# Nanobody recognition of a Paenibacillus iron-sulfur cluster biosynthesis family protein

The target, an iron-sulfur cluster biosynthesis family protein from Paenibacillus: MHIQITDLAAQRLTESLNDQPGYFKVFYDMEGCGCNGIVVLLIVDEPAALDEQIETNLVPFYVDPKHQLNLESSMKLDSQANYSAYTLSSDSGVISSNLRLRDARAAAVGTASASDACML

The starting nanobody binder, numbered sequentially along its chain: QVQLQESGGGLVQSGGSLRLSCAASRNISEFFIMGWYRQAPGNQRELVASIIRSGSTKYVDSVKGRFTISRDIAENTVYLQMNSLNPEDTAVYYCKGIEIDRDRFYAYWGKGTQVTVSS

Co-folded model of the target and the binder:
């Protein structure tokens, strides 16, 4: 499983870290949520113990193995021209045209329950 | 350890030019992104210009067409050419470098150089 990150997306990812350490995780919120299985990009303090690593051309990303079936073996992460969202795509087509980045690190997080994650 | 050292700041009249330099203690080709930020009194630090390893550049709208970021790998230095300066450009200017370690991005800052534009 591989994600190719464009220059614009990579720059935007580094800006979102706000000079603090963090890891990137692909989160597919299907369970208990009326959001039609929205894919979200998270910044987390640490990958979870069971998270699997996704290789990229820059830094590794992470994913809960329960959600790997919703992802493909070769993907591209791009930033939209308006800088409001990312696009995640594969050879099969667009996985998400409105991929949002959410900072889920402890210093940034209030109550980030599963129900709150669906309010994107 | 990475050290970034800015120079070239000072006092200049409105309409004038300055060239800032940022010397790095490590080969600048190892940085994924290098850039310039500025902070005026009472304001948050803001991006001015950046240059990615591939050579692509980005500018804040207020400096577009007036400022140019460049780098010299042989001299291990990133530059900011500032033309048509106005008093609103008065700030402390900081150099920033982003490197990629195997698992994360890491940020490094210089100590800053004062730029003052008199009317």
């Amino acid at each position: 499983m591989h994600i190719q990150i464009t220059d614009l997306a990579a720059q935007r990812l580094t800006e979102s870290l706000n000079d603090q350490p963090g890891y990137f995780k692909v989160f597919y919120d299907m369970e208990g949520c009326g959001c039609n299985g929205i894919v979200v990009l998270l910044i987390v303090d640490e990958p979870a113990a069971l998270d699997e690593q996704i290789e990229t051309n820059l830094v590794p990303f992470y994913v809960d193995p329960k959600h790997q079936l919703n992802l493909e073996s070769s993907m591209k992460l791009d930033s939209q021209a308006n800088y409001s969202a990312y696009t995640l795509s594969s050879d099969s087509g667009v996985i998400s045209s409105n991929l949002r980045l959410r900072d889920a690190r402890a210093a940034a997080v209030g109550t980030a329950s599963a129900s709150d994650a669906c309010m994107l | 350890q990475v050290q970034l050292q800015e120079s070239g700041g000072g006092l200049v009249q409105s309409g004038g030019s300055l060239r800032l330099s940022c010397a790095a203690s490590r080969n600048i080709s190892e940085f994924f992104i290098m850039g310039w930020y500025r902070q005026a009194p009472g304001n948050q630090r803001e991006l001015v210009a950046s240059i990615i390893r591939s050579g692509s550049t980005k500018y804040v709208d207020s400096v577009k067409g007036r400022f140019t970021i460049s780098r010299d790998i042989a001299e291990n230095t990133v530059y900011l050419q500032m033309n048509s300066l106005n008093p609103e450009d008065t700030a402390v200017y900081y150099c920033k470098g982003i490197e990629i370690d195997r698992d994360r991005f890491y940020a490094y800052w210089g100590k800053g150089t004062q730029v003052t534009v008199s009317s």

All structures and binding effects described here are computed, not measured.

## 1. R104L

The binder's R104, in CDR3, lies against target Y23. With R104L, the binder is expected to bind more tightly, and the mutant becomes the running best. Leucine touches target G22 as well as Y23, while binder D103 loses its contact and hydrogen bond with Y23. A compact nonpolar side chain probably suits this backbone and ring better than a long, charged one.

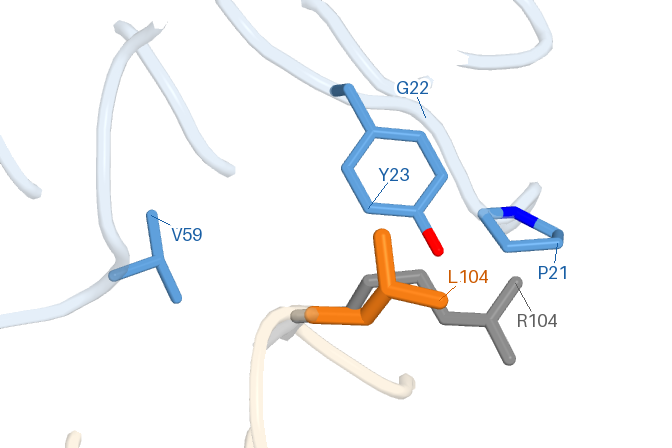
R104L beside target G22 and Y23, with the old side chain gray, the new one orange and target residues blue. In every panel, a dashed line is a polar contact in that particular model; a bond that most other predictions lack is treated as absent in the text.

## 2. F32L + I52Y + S54K

In CDR1, the binder's F32 touches target A10, T14 and L58. In CDR2, I52 rests against target D7, and S54 hydrogen-bonds to it. F32L + I52Y + S54K greatly weakens predicted binding. The mutant cannot be placed reliably on the target, and no single edit can be blamed.

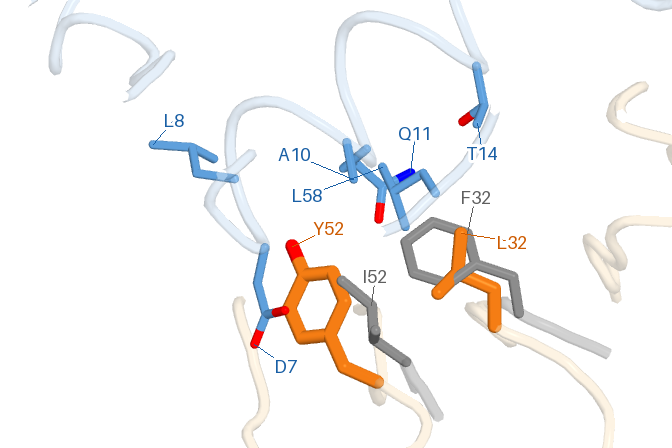
F32L and I52Y near target D7, A10, Q11 and L58.

## 3. R53V

The binder's R53, in CDR2, has no lasting contact with the target. Introduced into the binder, R53V gives a predicted affinity that is compromised. Valine makes no lasting contact either, so the contacts do not explain the loss.

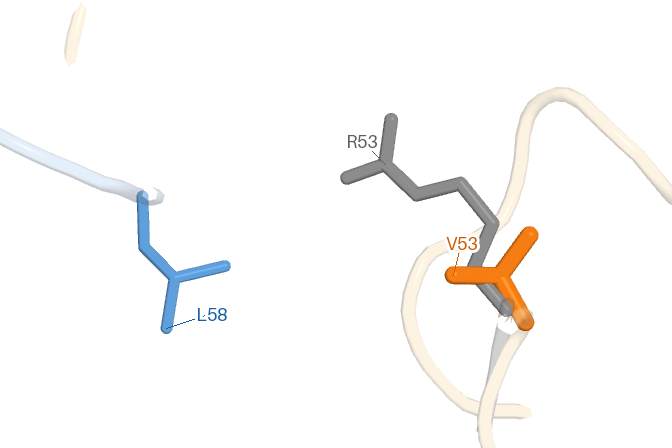
R53V with target L58.

## 4. I33S

The binder's I33, in CDR1, leans on Q11 in a target helix. After I33S, the computed affinity for the target is lower. Serine keeps no stable contact, probably because it is too short and polar to cover the helix as isoleucine does.

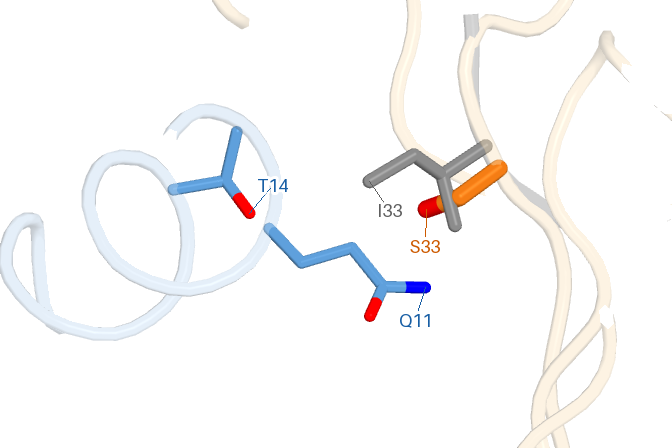
I33S beside target Q11 and T14.

## 5. I52F

The binder's I52 touches target D7. With I52F, binding is expected to tighten, and the edit joins R104L in the running best. Phenylalanine reaches both D7 and Q11 of the target, and the binder's framework Y37 gains a hydrogen bond to target E15. The broad ring likely helps by spanning two residues one helical turn apart.

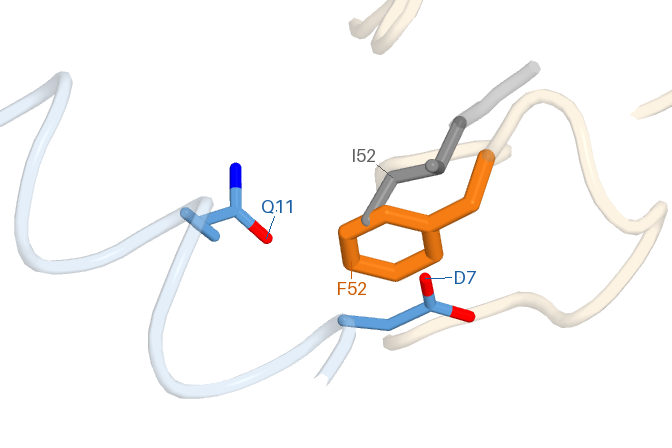
I52F beside target D7 and Q11.

## 6. A107S

The binder's A107, in CDR3, sits against D19 in a target loop. A107S sharply weakens modelled binding. The binder docks differently, with serine only grazing target M30. One inference is that the close fit at D19 leaves little room for an added hydroxyl.

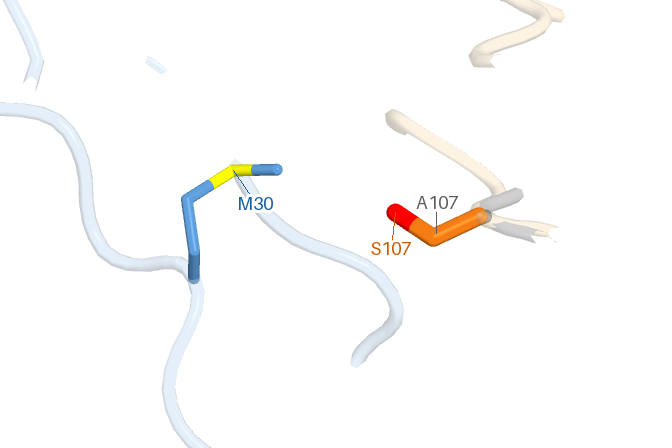
A107S near target M30, with the earlier binder overlaid on the mutant's pose.

## 7. F32L + F52L + S56K

The binder's F32 contacts target A10 and L58, F52 covers target D7 and Q11, and S56 in CDR2 hydrogen-bonds to D7. Together, F32L + F52L + S56K give a predicted affinity that is severely compromised. No dependable binding arrangement emerges. Two rings and a hydrogen-bonding serine go at once, so their contributions cannot be separated.

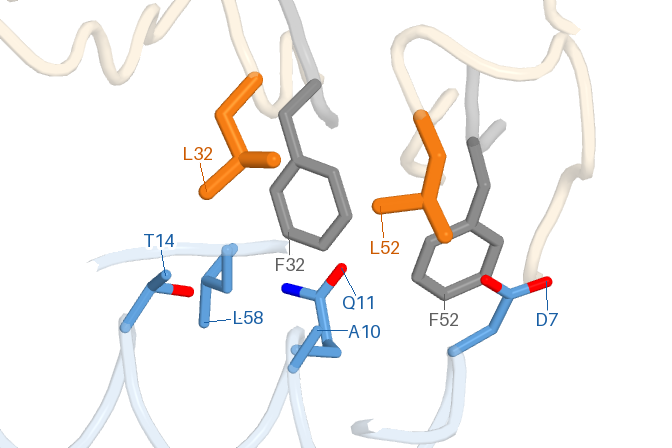
F32L and F52L near target D7, A10, Q11 and L58.

## 8. K96R

The binder's K96, at the base of CDR3, forms a salt bridge with target D19. After K96R, the predicted affinity is far lower. The binder adopts another pose, in which arginine hydrogen-bonds to target N70. The positive charge is preserved, so the original site probably depends on lysine's length and small tip.

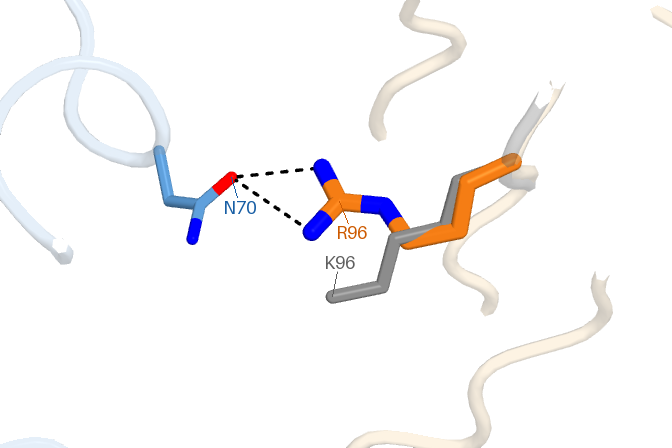
K96R near target N70, with the earlier binder overlaid on the mutant's pose.

## 9. F52Q

The binder's F52 lies across target D7 and Q11. With F52Q, the binder is expected to bind far less tightly, and its position on the target becomes uncertain. Although both target residues are polar, they appear to serve here as a surface for a nonpolar group, which a flexible amide replaces poorly.

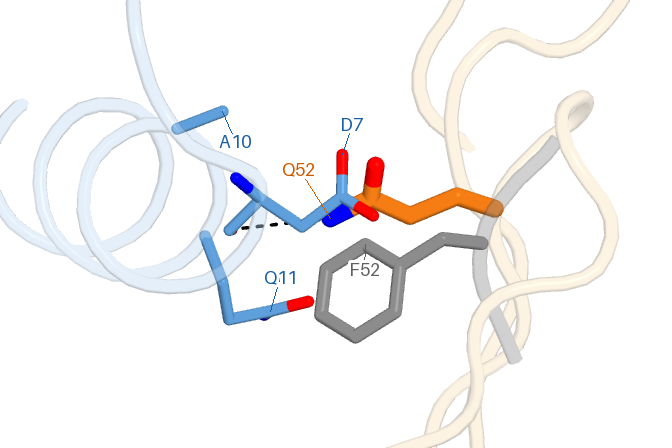
F52Q near target D7, A10 and Q11.

## 10. E99L

The binder's E99, in CDR3, makes no persistent target contact. E99L improves predicted binding and enters the running best alongside R104L + I52F. Leucine also stays off the target, so contacts offer no explanation. Removing a negative charge near an acidic target, or altering the loop's shape, might contribute.

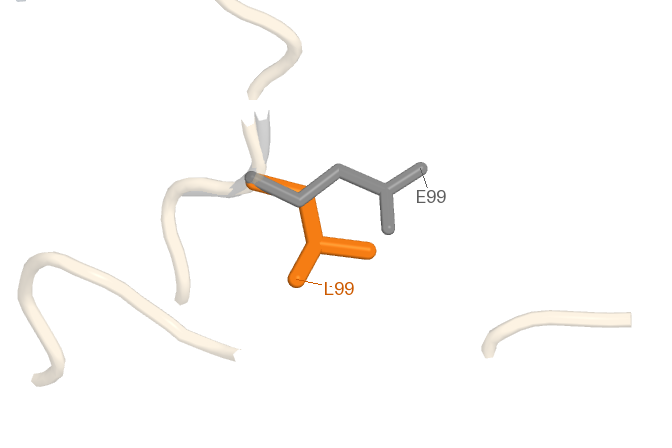
E99L, with no target residue close enough to draw.

## 11. S54K

The binder's S54 hydrogen-bonds to target D7. Introduced alone, S54K gives a computed affinity that is reduced. Lysine forms neither a salt bridge with D7 nor any other lasting contact. Its long side chain may fit this tight CDR2 turn poorly, so the lost hydrogen bond need not be the cause.

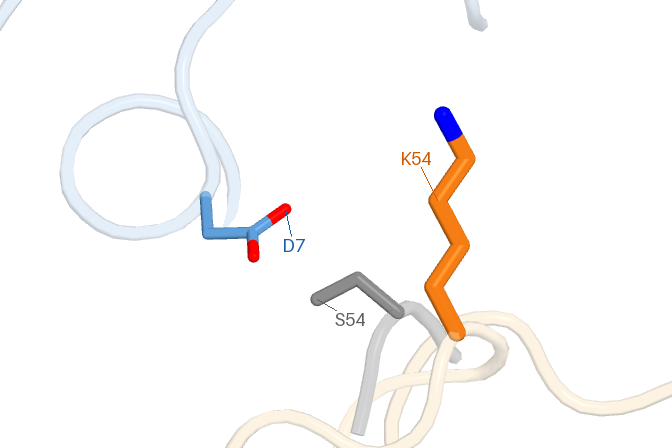
S54K beside target D7.

## 12. L104F

The binder's L104 nestles against target G22 and Y23. After L104F, the modelled affinity is much lower. Phenylalanine keeps both contacts and adds target P21, so lost contact is not the reason. The rigid ring may be too bulky to settle as leucine does.

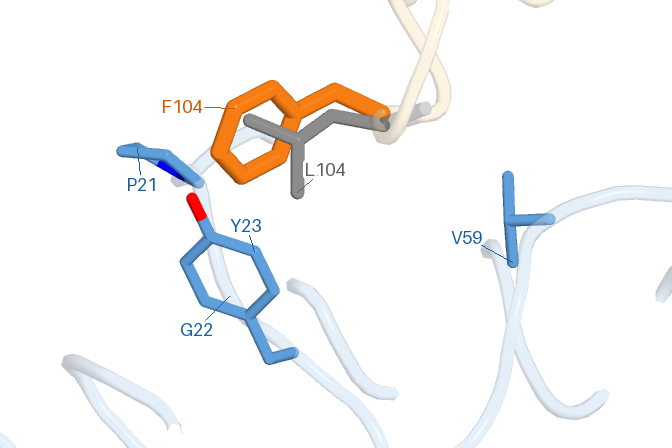
L104F beside target P21, G22 and Y23.

## 13. F32Y

The binder's F32 touches target A10 and L58. With F32Y, the binder is expected to bind about as tightly, and the running best stands. Tyrosine keeps only L58, while binder I33 picks up target A10 and binder Y37 gains a hydrogen bond to target Q11. These shifts may roughly cancel.

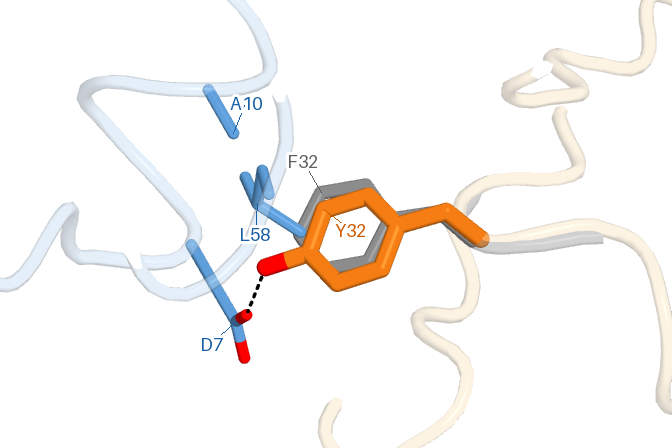
F32Y near target D7, A10 and L58.

## 14. K58G

The binder's K58, in CDR2, touches target L8 and hydrogen-bonds to target Y83. K58G has essentially no effect on predicted binding and is not carried forward. Glycine loses both interactions, suggesting that they add little, as is common for an exposed, flexible lysine.

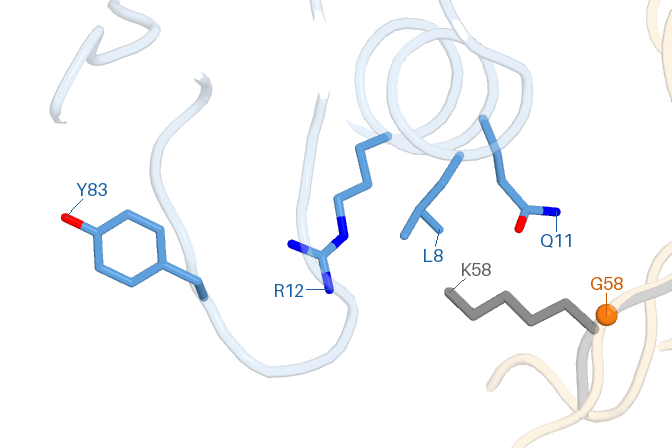
K58G near target L8, Q11, R12 and Y83.

## 15. F32M + S54G + D101K

The binder's F32 contacts target A10 and L58, S54 hydrogen-bonds to target D7, and D101 in CDR3 has no stable partner on the target. Introduced together, F32M + S54G + D101K give a predicted affinity that is improved, and all three join the running best.

Methionine retains target L58, while G54 and K101 make no lasting contact. Elsewhere in the binder, I33 meets target A10, Y37 hydrogen-bonds to target Q11, and framework L47 also reaches Q11. The binder may sit more snugly on the helix, but no one edit can take the credit. The hydrogen bond from S54 appears dispensable in this combination.

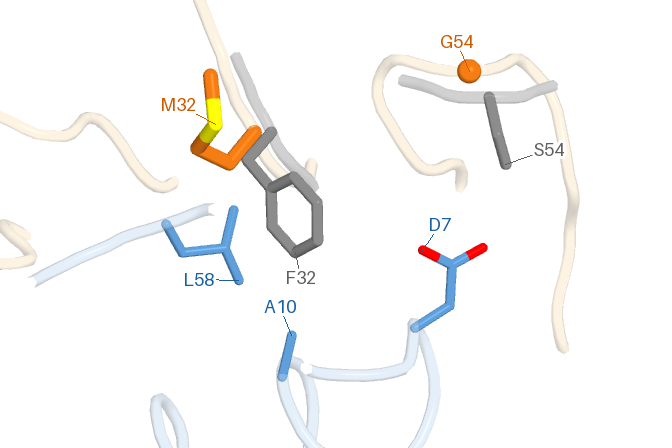
F32M and S54G near target D7, A10 and L58.

## 16. M32L + S50T + L104F

The binder's M32 touches target L58, S50 in CDR2 hydrogen-bonds to target Q11, and L104 meets target G22 and Y23. After M32L + S50T + L104F, the predicted affinity is lower.

L32 keeps its contact, T50 keeps its hydrogen bond and also presses against Q11, and F104 holds only Y23. Binder Y37 comes to rest against target E15 but loses its bond to Q11. Binder L47 and A107 lose target Q11 and D19, respectively. L104F is a plausible contributor, given mutant 12, but the other edits have not been tested alone.

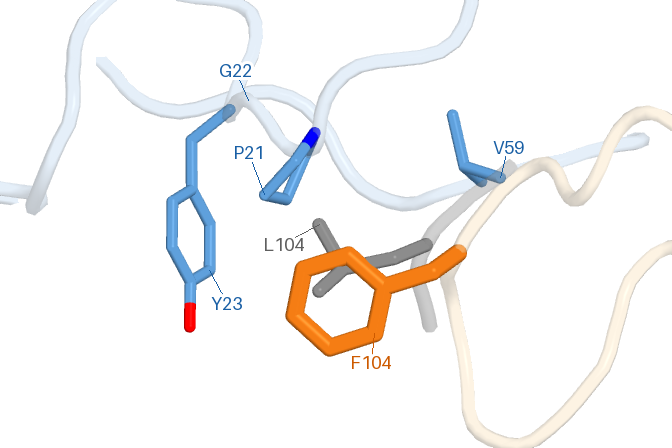
L104F beside target P21, G22, Y23 and V59.

## 17. F52Y

The binder's F52 spans target D7 and Q11. With F52Y, binding is expected to be far weaker, and no reliable pose is found. The only addition is a hydroxyl, which suggests that the ring's tip has no room or no suitable partner for a polar group.

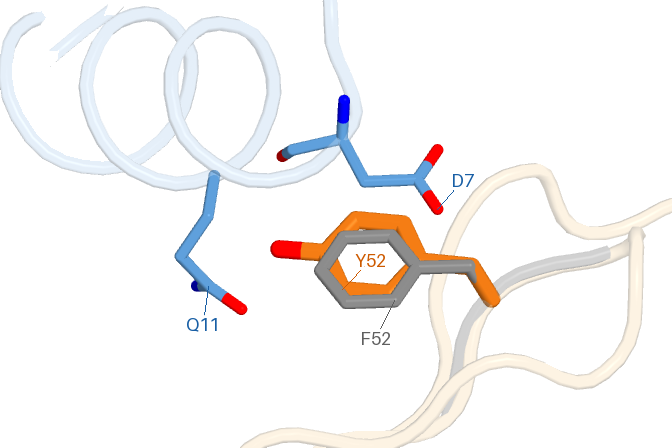
F52Y near target D7 and Q11, with the mutant overlaid on the earlier design's pose.

## 18. F52Q + D103I + L104Q

The binder's F52 covers target D7 and Q11, while in CDR3, D103 touches target P60 and L104 touches target G22 and Y23. F52Q + D103I + L104Q greatly weakens computed binding and leaves the docking unresolved. F52Q did the same alone in mutant 9, so little can be learned about the other two edits.

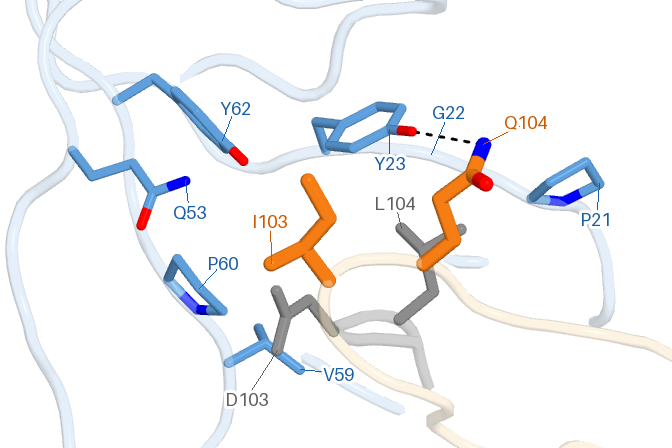
D103I and L104Q near target G22, Y23, V59 and P60.

## 19. S50K

The binder's S50 hydrogen-bonds to target Q11. Introduced into the binder, S50K gives a predicted affinity that is severely compromised, with no trustworthy placement on the target. Binder Y37, L47 and F52 also converge on Q11, so a long, charged side chain probably cannot fit.

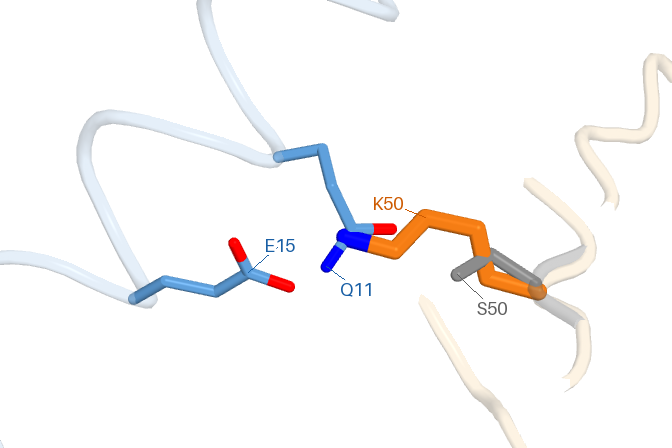
S50K near target Q11 and E15, with the mutant overlaid on the earlier design's pose.

## What the target asks of a binder

The best design overall is mutant 15, which carries F32M + I52F + S54G + E99L + D101K + R104L. Its interface is modelled with confidence, and it is predicted to bind far more tightly than the starting nanobody.

Its sequence: QVQLQESGGGLVQSGGSLRLSCAASRNISEFMIMGWYRQAPGNQRELVASIFRGGSTKYVDSVKGRFTISRDIAENTVYLQMNSLNPEDTAVYYCKGILIKRDLFYAYWGKGTQVTVSS

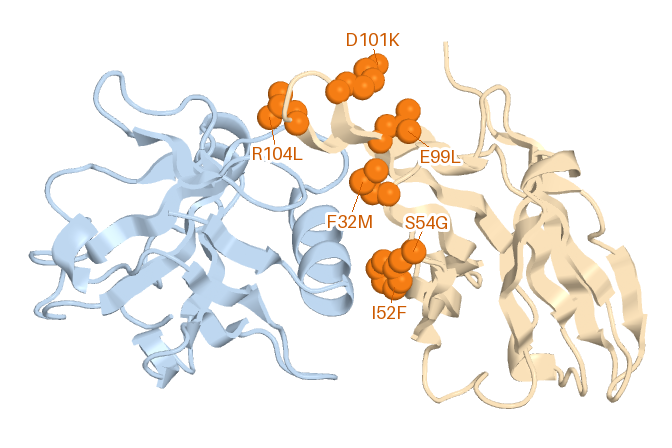
The final complex, with the target pale blue, the binder pale orange and side chains that differ from the start as orange spheres.

Along the target helix, the predictions favor phenylalanine at binder position 52, across target D7 and Q11, and isoleucine over serine at 33. Small S50 hydrogen-bonds to target Q11, supported by Y37 and L47, while S56 bonds to target D7. Position 32 accepts phenylalanine, tyrosine or methionine against target L58.

In CDR3, the binder's I98, I100 and F105, none of them edited, together cover target T14, L17, F24, L58 and V59. The predictions favor leucine at 104 against target G22 and Y23, and leucine over glutamate at 99, away from the target. Around target D19, they favor keeping binder K96 and A107, next to the hydrogen bond from framework W109.

The predictions disfavor tyrosine or glutamine at binder position 52, lysine at 50 or 54, valine at 53 and phenylalanine at 104. Even the conservative K96R and A107S displace the modelled binder, so a precise fit appears to matter more here than chemical similarity.